The target is the urea ABC transporter ATP-binding protein from Bacillota.

Target sequence: MMQVNDISVSYGAGPIVSHVSFEVVPEDKLIILGRNGVGKTTLLKGIMGILAIKGSLNFNNENITGYSTSQRSRCGLAYVPQGREIFPDLTVEENLQMGALSHPVHFKDKLAEVLEYFPILTEHMKRKGGVLSGGQQQQLAIARAFMGDPSILMLDEPTEGIQPNIVSHISSILTRYHQEKHVPLIVVEQNLKFARRLGNKFLIIQKGTIVAAGPIENLTNEVSIRYLSV

Starting nanobody, numbered sequentially along its chain: QVQLQESGGGLVQPGGSLRLSCAASGFEFSFNDMYWVRQAPEKGLEWVSTINDDGSNTYYKDSVKGRFTVSRDNAKNTLYLQMNSLKPEDAAQYYCATILIAGAIQFYRGQGTQVTVSS

Predicted complex (target, then binder):
């Protein structure tokens, strides 16, 4: 599915991520863990083509290392950024429409499908995205990504600033989507409870490099204290 | 600063034609997909057409397919929409648009150009 080969990514003056290698297969729900500032977001931006990378990136037997963000999106890479970043002056329906623009259009059918995952959005279709609660905005951001019919879905701290009941709900939606659509997930997080509930694999990044990895059951309290404690 | 400026709208009779242009600046035009969207009075924003970064793929809303043709000239940073066989339901403010991902996902559109279709 995806192969990340010896990727280094710079942001500003020096490398933030150095020599990172991993693989994602269709069954994976990969959680990337680490403290703030260790390069988790930088890595996702490198994979999405927002930041230039050294190394190589293969997706579905195609080398996409030189592809633009638009070209990677057309290959099926979807990205839900930190901070939700919905379009606040567009309605919920308009936000969802924008998620479908890079693929051939069956907007009504795709919208109906996506709203089954996010029924709360049905009640708010005509409201501007900016007036929604943070939890509703996060659901809208994820729903917008679903509208693009992705082949792999990457999420950057989707639980940040979100109430626990909404976090549980998002976990359930992502699990169901992964199971029903066979879409692997890459999720950058600090929330260990969410990570263990959603994920089946983990990586820990410290100072821009992978320091631990394995099946989610190997993400023990000892491992988390060793690599994620201050 | 991202700027998108539409032109070429006007009043036309049903069955007529118009060609819209959009001048783009402030971003790497040739690396980004471009869109035409429209808004009729008291209606939401409606997608019309998509063209990918090099112009090799085009997509159309069903109601305009066969009547509208989107194109781009990456040497001139210009997006076009040829609209033929115009119908009253095509009357709207037309915007060229793009979505850029650079630190944030942002939707950009211009001020728009008005297309009016009346007998």
């Amino acid at each position: 599915m995806m192969q990340v080969n010896d990727i280094s990514v710079s942001y500003g003056a020096g490398p933030i991520v150095s020599h990172v290698s991993f693989e994602v297969v269709p069954e994976d729900k990969l959680i990337i863990l680490g403290r703030n500032g260790v390069g988790k977001t930088t890595l996702l931006k490198g994979i999405m083509g927002i930041l230039a990378i050294k190394g190589s990136l293969n997706f579905n037997n195609e080398n996409i290392t030189g592809y633009s963000t638009s070209q990677r999106s057309r290959c099926g890479l979807a990205y839900v950024p930190q901070g939700r970043e919905i379009f606040p002056d567009l309605t919920v329906e308009e936000n969802l429409q924008m998620g479908a623009l890079s693929h051939p259009v069956h907007f009504k059918d795709k919208l109906a499908e996506v709203l089954e995952y996010f029924p709360i959005l049905t009640e708010h279709m005509k409201r501007k995205g900016g007036v929604l609660s943070g939890g509703q905005q996060q659901q809208l951001a994820i729903a917008r990504a679903f509208m693009g019919d992705p082949s792999i879905l990457m999420l950057d701290e989707p639980t940040e600033g979100i109430q626990p009941n909404i976090v549980s709900h998002i976990s359930s939606i992502l699990t169901r989507y992964h199971q029903e659509k066979h879409v692997p997930l890459i999720v950058v997080e600090q929330n260990l409870k969410f990570a263990r509930r959603l994920g089946n694999k983990f990586l820990i990044i410290q100072k821009g490099t992978i320091v631990a990895a394995g099946p989610i059951e190997n993400l023990t309290n000892e491992v988390s204290i060793r690599y994620l404690s201050v | 600063q991202v700027q998108l400026q539409e032109s070429g709208g006007g009043l036309v009779q049903p069955g007529g034609s118009l060609r819209l242009s959009c001048a783009a600046s402030g971003f790497e035009f040739s690396f980004n997909d471009m869109y035409w969207v429209r808004q009729a009075p008291e209606k939401g924003l409606e997608w019309v057409s998509t063209i990918n970064d090099d112009g090799s793929n085009t997509y159309y809303k069903d109601s305009v397919k066969g009547r509208f043709t989107v194109s781009r000239d990456n040497a001139k940073n210009t997006l076009y929409l040829q609209m033929n066989s115009l119908k009253p339901e095509d009357a709207a403010q037309y915007y060229c648009a793009t979505i850029l991902i650079a630190g944030a996902i942002q939707f950009y559109r211009g001020q728009g150009t008005q297309v009016t279709v009346s007998s």

All structures and effects on binding are computed, not measured, and reflect how a structure prediction model judges the interface.

## Round 1: Ile105Gln

Binder Ile105, in CDR3, rests against target Pro81 and Phe87. What Ile105Gln does to predicted binding is weaken it. The variant cannot be placed reliably, but a polar amide probably suits this nonpolar patch poorly.

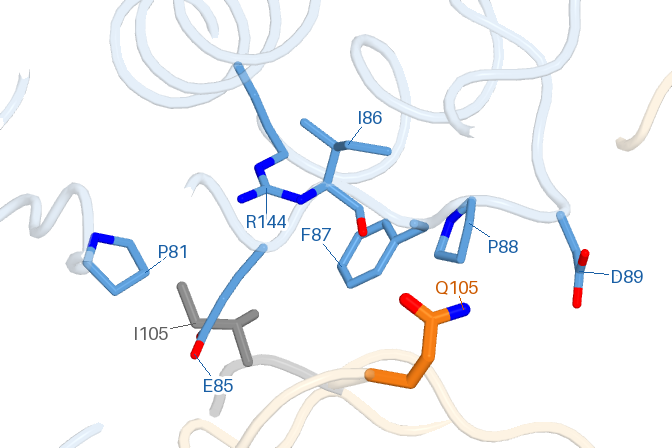
Ile105Gln overlaid on the earlier pose near target Pro81 and Phe87, with the old side chain gray, the new one orange and target residues blue. These views use one predicted model apiece and draw its polar contacts as dashes; the text goes by what most predictions agree on, which may be fewer bonds.

## Round 2: Asp33Trp

In the binder's CDR1, Asp33 forms a salt bridge with target Arg74. Should Asp33Trp be made, recognition of the target is expected to deteriorate sharply. No dependable pose emerges. The likely cause is loss of the charge pair, compounded by a bulky ring.

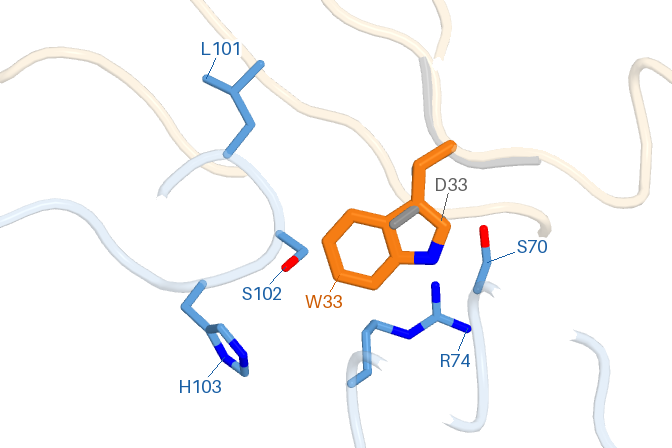
Asp33Trp overlaid on the earlier pose near target Ser70, Arg74 and Ser102.

## Round 3: Phe31Lys

Phe31, also in CDR1, only grazes target Ser68 and Ser70. Bearing Phe31Lys, the binder is predicted to bind more strongly, and this variant becomes the running best. Lysine is just as peripheral, so its contacts do not explain the gain.

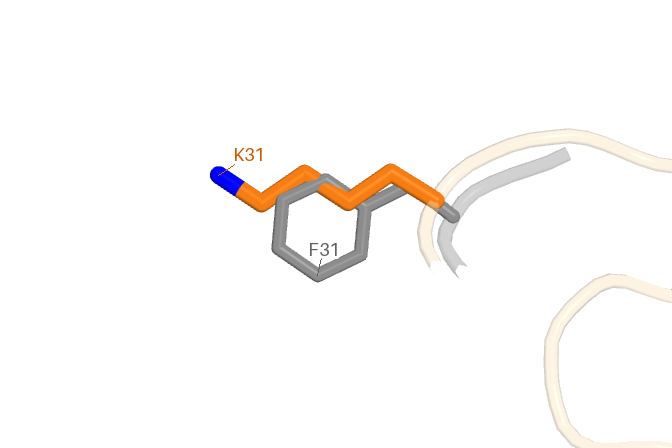
Phe31Lys, with no target residue near enough to be drawn.

## Round 4: Asp53Lys

In the running best, CDR2 Asp53 hydrogen bonds to target Ser68. If Asp53Lys is engineered in, the target is expected to find the binder a far looser partner. The resulting pose is uncertain. Asp53 pairs with target Arg74 in the starting model, suggesting that this arginine repels a lysine here.

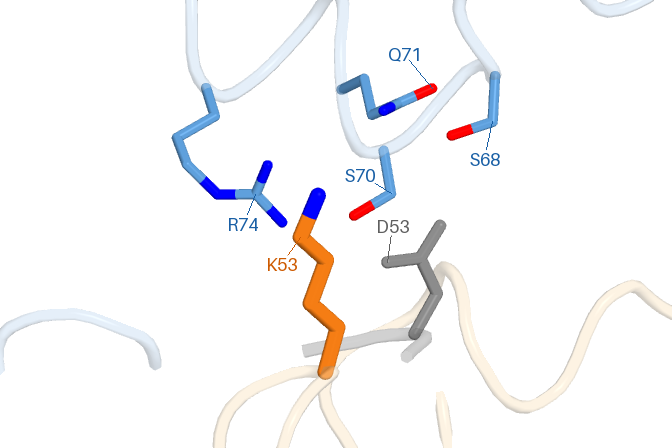
Asp53Lys beside target Ser68, Ser70, Gln71 and Arg74.

## Round 5: Lys31Ser

Binder Lys31 makes only glancing contact with target Ser68 and Ser70. Predicted binding by the Lys31Ser variant trails that of the running best, so lysine stays.

Serine skims the same residues. Elsewhere, binder Leu45 loses a backbone hydrogen bond to target Gln97, and binder Ile99 and Phe107 lose their packing against target Met98 and Leu90, respectively. Position 31 may therefore act indirectly, through how the binder sits.

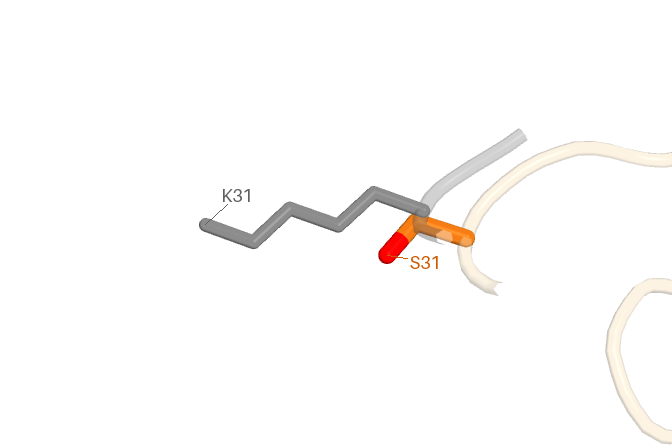
Lys31Ser, with no target residue within drawing range.

## Round 6: Ile101Asp

CDR3 Ile101 lies against target Ile50, Thr69 and Tyr79. Upon Ile101Asp, the complex is predicted to form far less readily. There is no reliable pose to inspect, but burying a carboxylate against this largely nonpolar surface is probably costly.

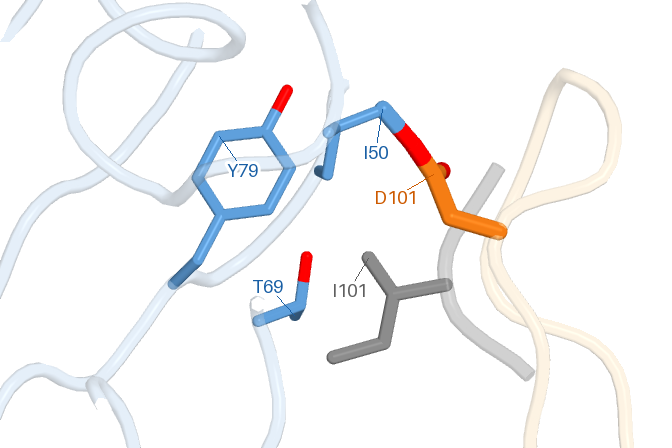
Ile101Asp near target Ile50, Thr69 and Tyr79.

## Round 7: Ile101Leu

Ile101Leu shifts the branch point of the same binder side chain, which touches target Ile50, Thr69 and Tyr79. What this does to modelled binding is leave it about as is, and isoleucine is retained. Leucine reaches the same residues, suggesting that hydrophobic character matters more than exact shape.

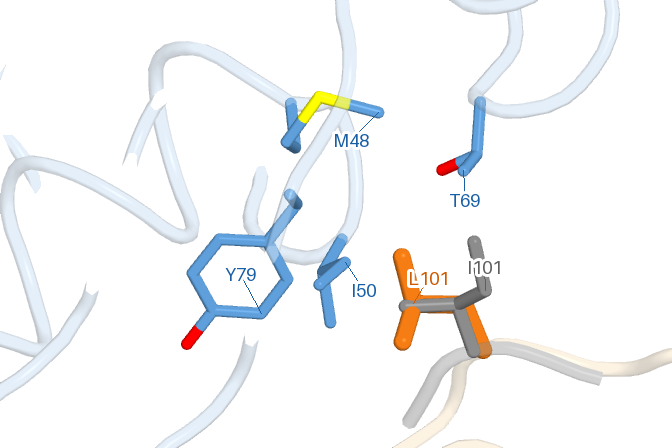
Ile101Leu among target Met48, Ile50, Thr69 and Tyr79.

## Round 8: Gly103Glu

CDR3 Gly103 scarcely reaches target Lys45 and Ile50. Should Gly103Glu be made, recognition of the target is predicted to improve greatly, and the substitution is carried forward.

Glutamate forms a salt bridge with target Lys45, in a helix, and a hydrogen bond with target Tyr11, in a loop. The gain probably comes from extending a complementary charge toward polar groups that glycine, lacking a side chain, leaves unengaged.

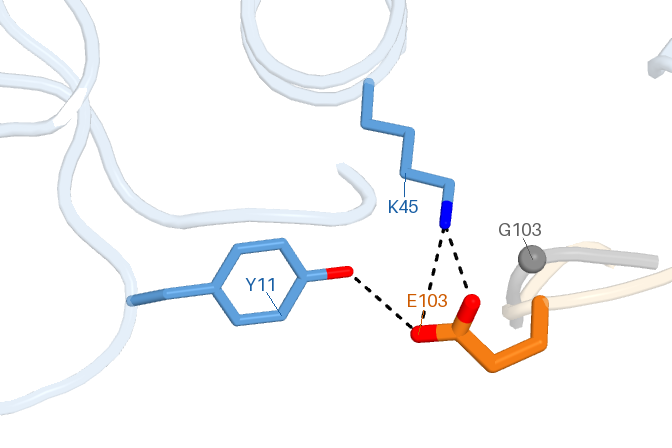
Gly103Glu with target Tyr11 and Lys45.

## Round 9: Ile101Tyr

Binder Ile101 now contacts target Ile50 and Thr69. Bearing Ile101Tyr, the binder is computed to bind less strongly.

Tyrosine keeps those contacts, and binder Lys31 gains a backbone hydrogen bond to target Ser70. However, binder Asp33 loses a hydrogen bond to that serine, and binder Trp47 loses its backbone bond to target Gln97. The polar hydroxyl may fit this patch poorly and shift the binder.

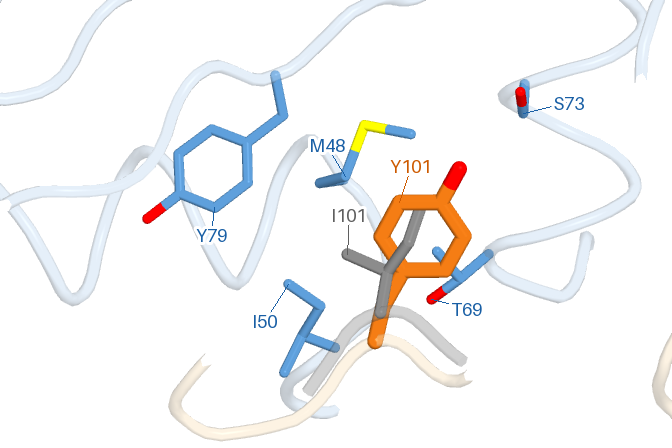
Ile101Tyr near target Ile50, Thr69, Ser73 and Tyr79.

## Round 10: Ile101Trp

Ile101Trp puts an indole where the binder's isoleucine meets target Ile50 and Thr69. If it is engineered in, the target is expected to find the binder an essentially unchanged partner, so Ile101 remains.

Tryptophan additionally reaches target Tyr79 and Pro81, while binder Ile105 loses contact with that proline. Binder Lys31 gains a backbone hydrogen bond to target Ser70 as binder Asp33 loses a bond to it, and binder Trp47 gains packing against target Gln97. The site appears to accept a large, mostly nonpolar group, with gains and losses cancelling.

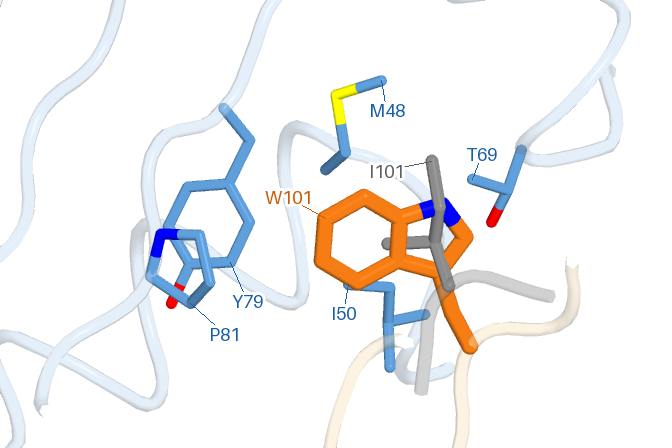
Ile101Trp among target Ile50, Thr69, Tyr79 and Pro81.

## Round 11: Asp33Ser

Binder Asp33 pairs with target Arg74 and makes backbone and side-chain hydrogen bonds to target Ser70. Computed binding by the Asp33Ser variant falls short of that of the running best. Serine keeps a hydrogen bond to Ser70 but loses the salt bridge, which suggests that polarity cannot replace the negative charge.

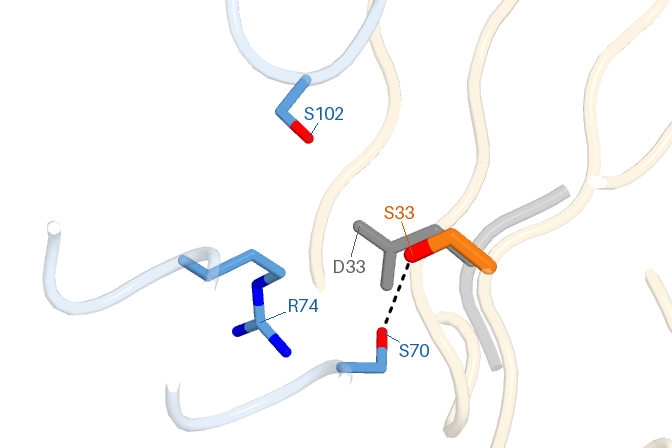
Asp33Ser beside target Ser70, Arg74 and Ser102.

## Round 12: Ile99Trp

CDR3 Ile99 sits against Met98 in a target helix. Upon Ile99Trp, the complex is expected to form much less readily. The variant has no trustworthy pose; the indole may be too large for the space that isoleucine fills.

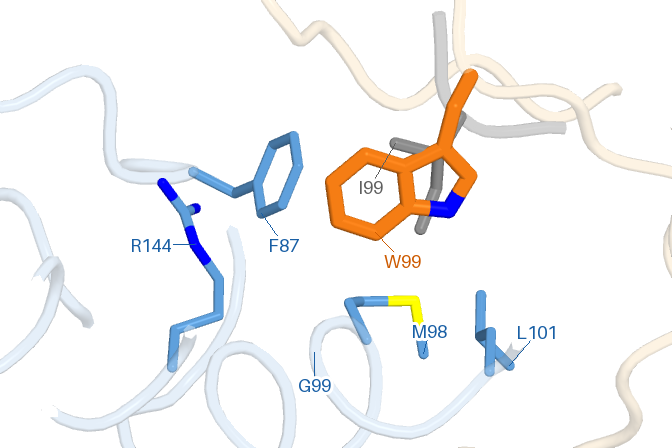
Ile99Trp near target Phe87, Met98, Leu101 and Arg144.

## Round 13: Asn52Trp

CDR2 Asn52 leans against target Arg74. What Asn52Trp does to predicted binding is strengthen it, and this variant becomes the running best.

Tryptophan keeps the arginine contact and adds a hydrogen bond to the backbone of target Ser102. Its ring plausibly offers arginine a broader, electron-rich face while supplying a hydrogen bond donor.

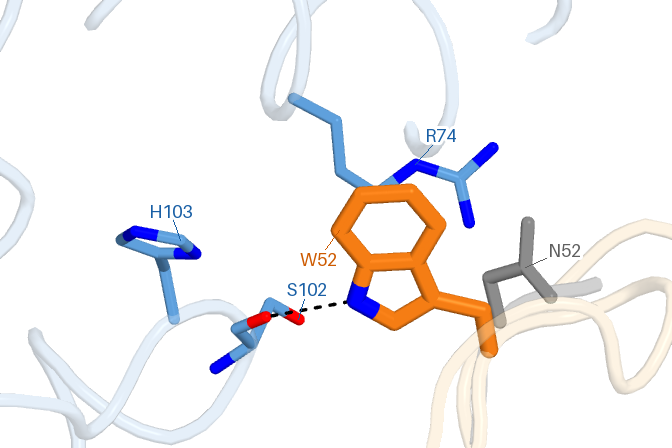
Asn52Trp with target Arg74, Ser102 and His103.

## Round 14: Asp33Thr

Binder Asp33 now combines its salt bridge to target Arg74 with a hydrogen bond to target Ser102. Should Asp33Thr be made, recognition is predicted to deteriorate. Threonine exchanges both for a hydrogen bond to target Ser70. As with serine, the missing charge is the likely cause.

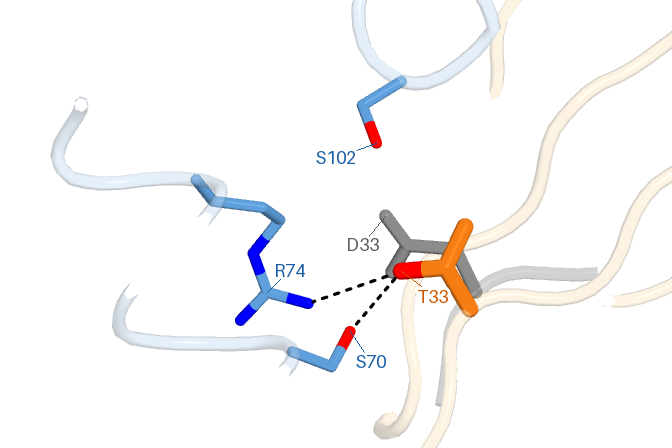
Asp33Thr beside target Ser70, Arg74 and Ser102.

## Round 15: Ile105Tyr

Binder Ile105 nestles against target Pro81 and Phe87. Bearing Ile105Tyr, the binder is predicted to bind less strongly.

Tyrosine keeps Pro81 but leaves Phe87, lying against target Tyr79 and hydrogen bonding to its backbone. Binder Lys31, Ala102 and Ala104 gain contacts with target Ser70, Ile50 and Glu85, respectively, but binder Glu103 loses its salt bridge to target Lys45. The larger ring may displace CDR3, costing more than the added contacts return.

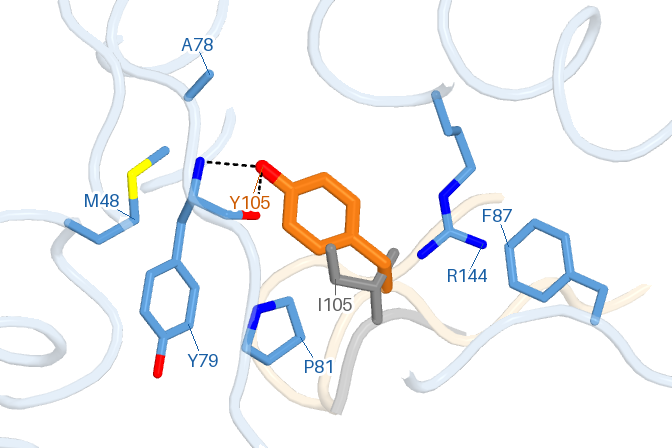
Ile105Tyr near target Tyr79, Pro81 and Phe87.

## Overall design and target preferences

The best design carries Phe31Lys, Asn52Trp and Gly103Glu. It has a confidently modelled interface and is predicted to bind far better than the starting nanobody.

Final sequence: QVQLQESGGGLVQPGGSLRLSCAASGFEFSKNDMYWVRQAPEKGLEWVSTIWDDGSNTYYKDSVKGRFTVSRDNAKNTLYLQMNSLKPEDAAQYYCATILIAEAIQFYRGQGTQVTVSS

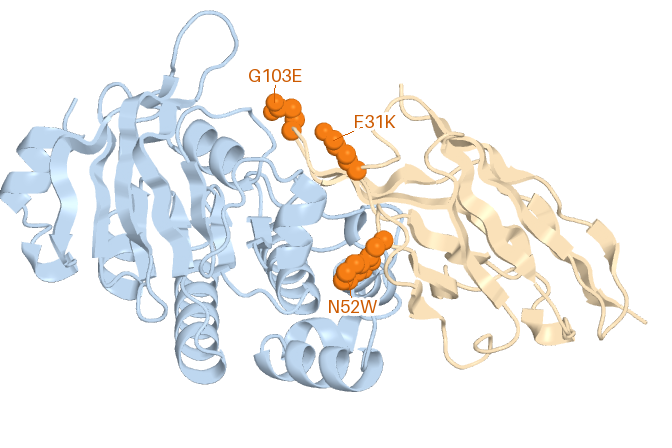
The final complex, with the target pale blue, the binder pale orange and the Phe31Lys, Asn52Trp and Gly103Glu side chains as orange spheres.

The predictions favor acidic binder residues facing the target's basic ones: Asp33 and Asp53 at Arg74, and Glu103 at Lys45. They also favor binder Trp52 beside that arginine and, for less clear reasons, lysine at position 31.

In CDR3, they favor hydrophobic side chains, with Ile99 against target Met98 and Ile105 against target Pro81 and Phe87. Binder position 101 accepts isoleucine, leucine or tryptophan about equally. Binder Tyr35, Leu45, Trp47, Thr50, Tyr59 and Phe107 complete the modelled interface, though their preferences are untested.

The predictions disfavor removing the charge at binder position 33, reversing it at 53, and placing serine at 31, tryptophan at 99, aspartate or tyrosine at 101, or glutamine or tyrosine at 105.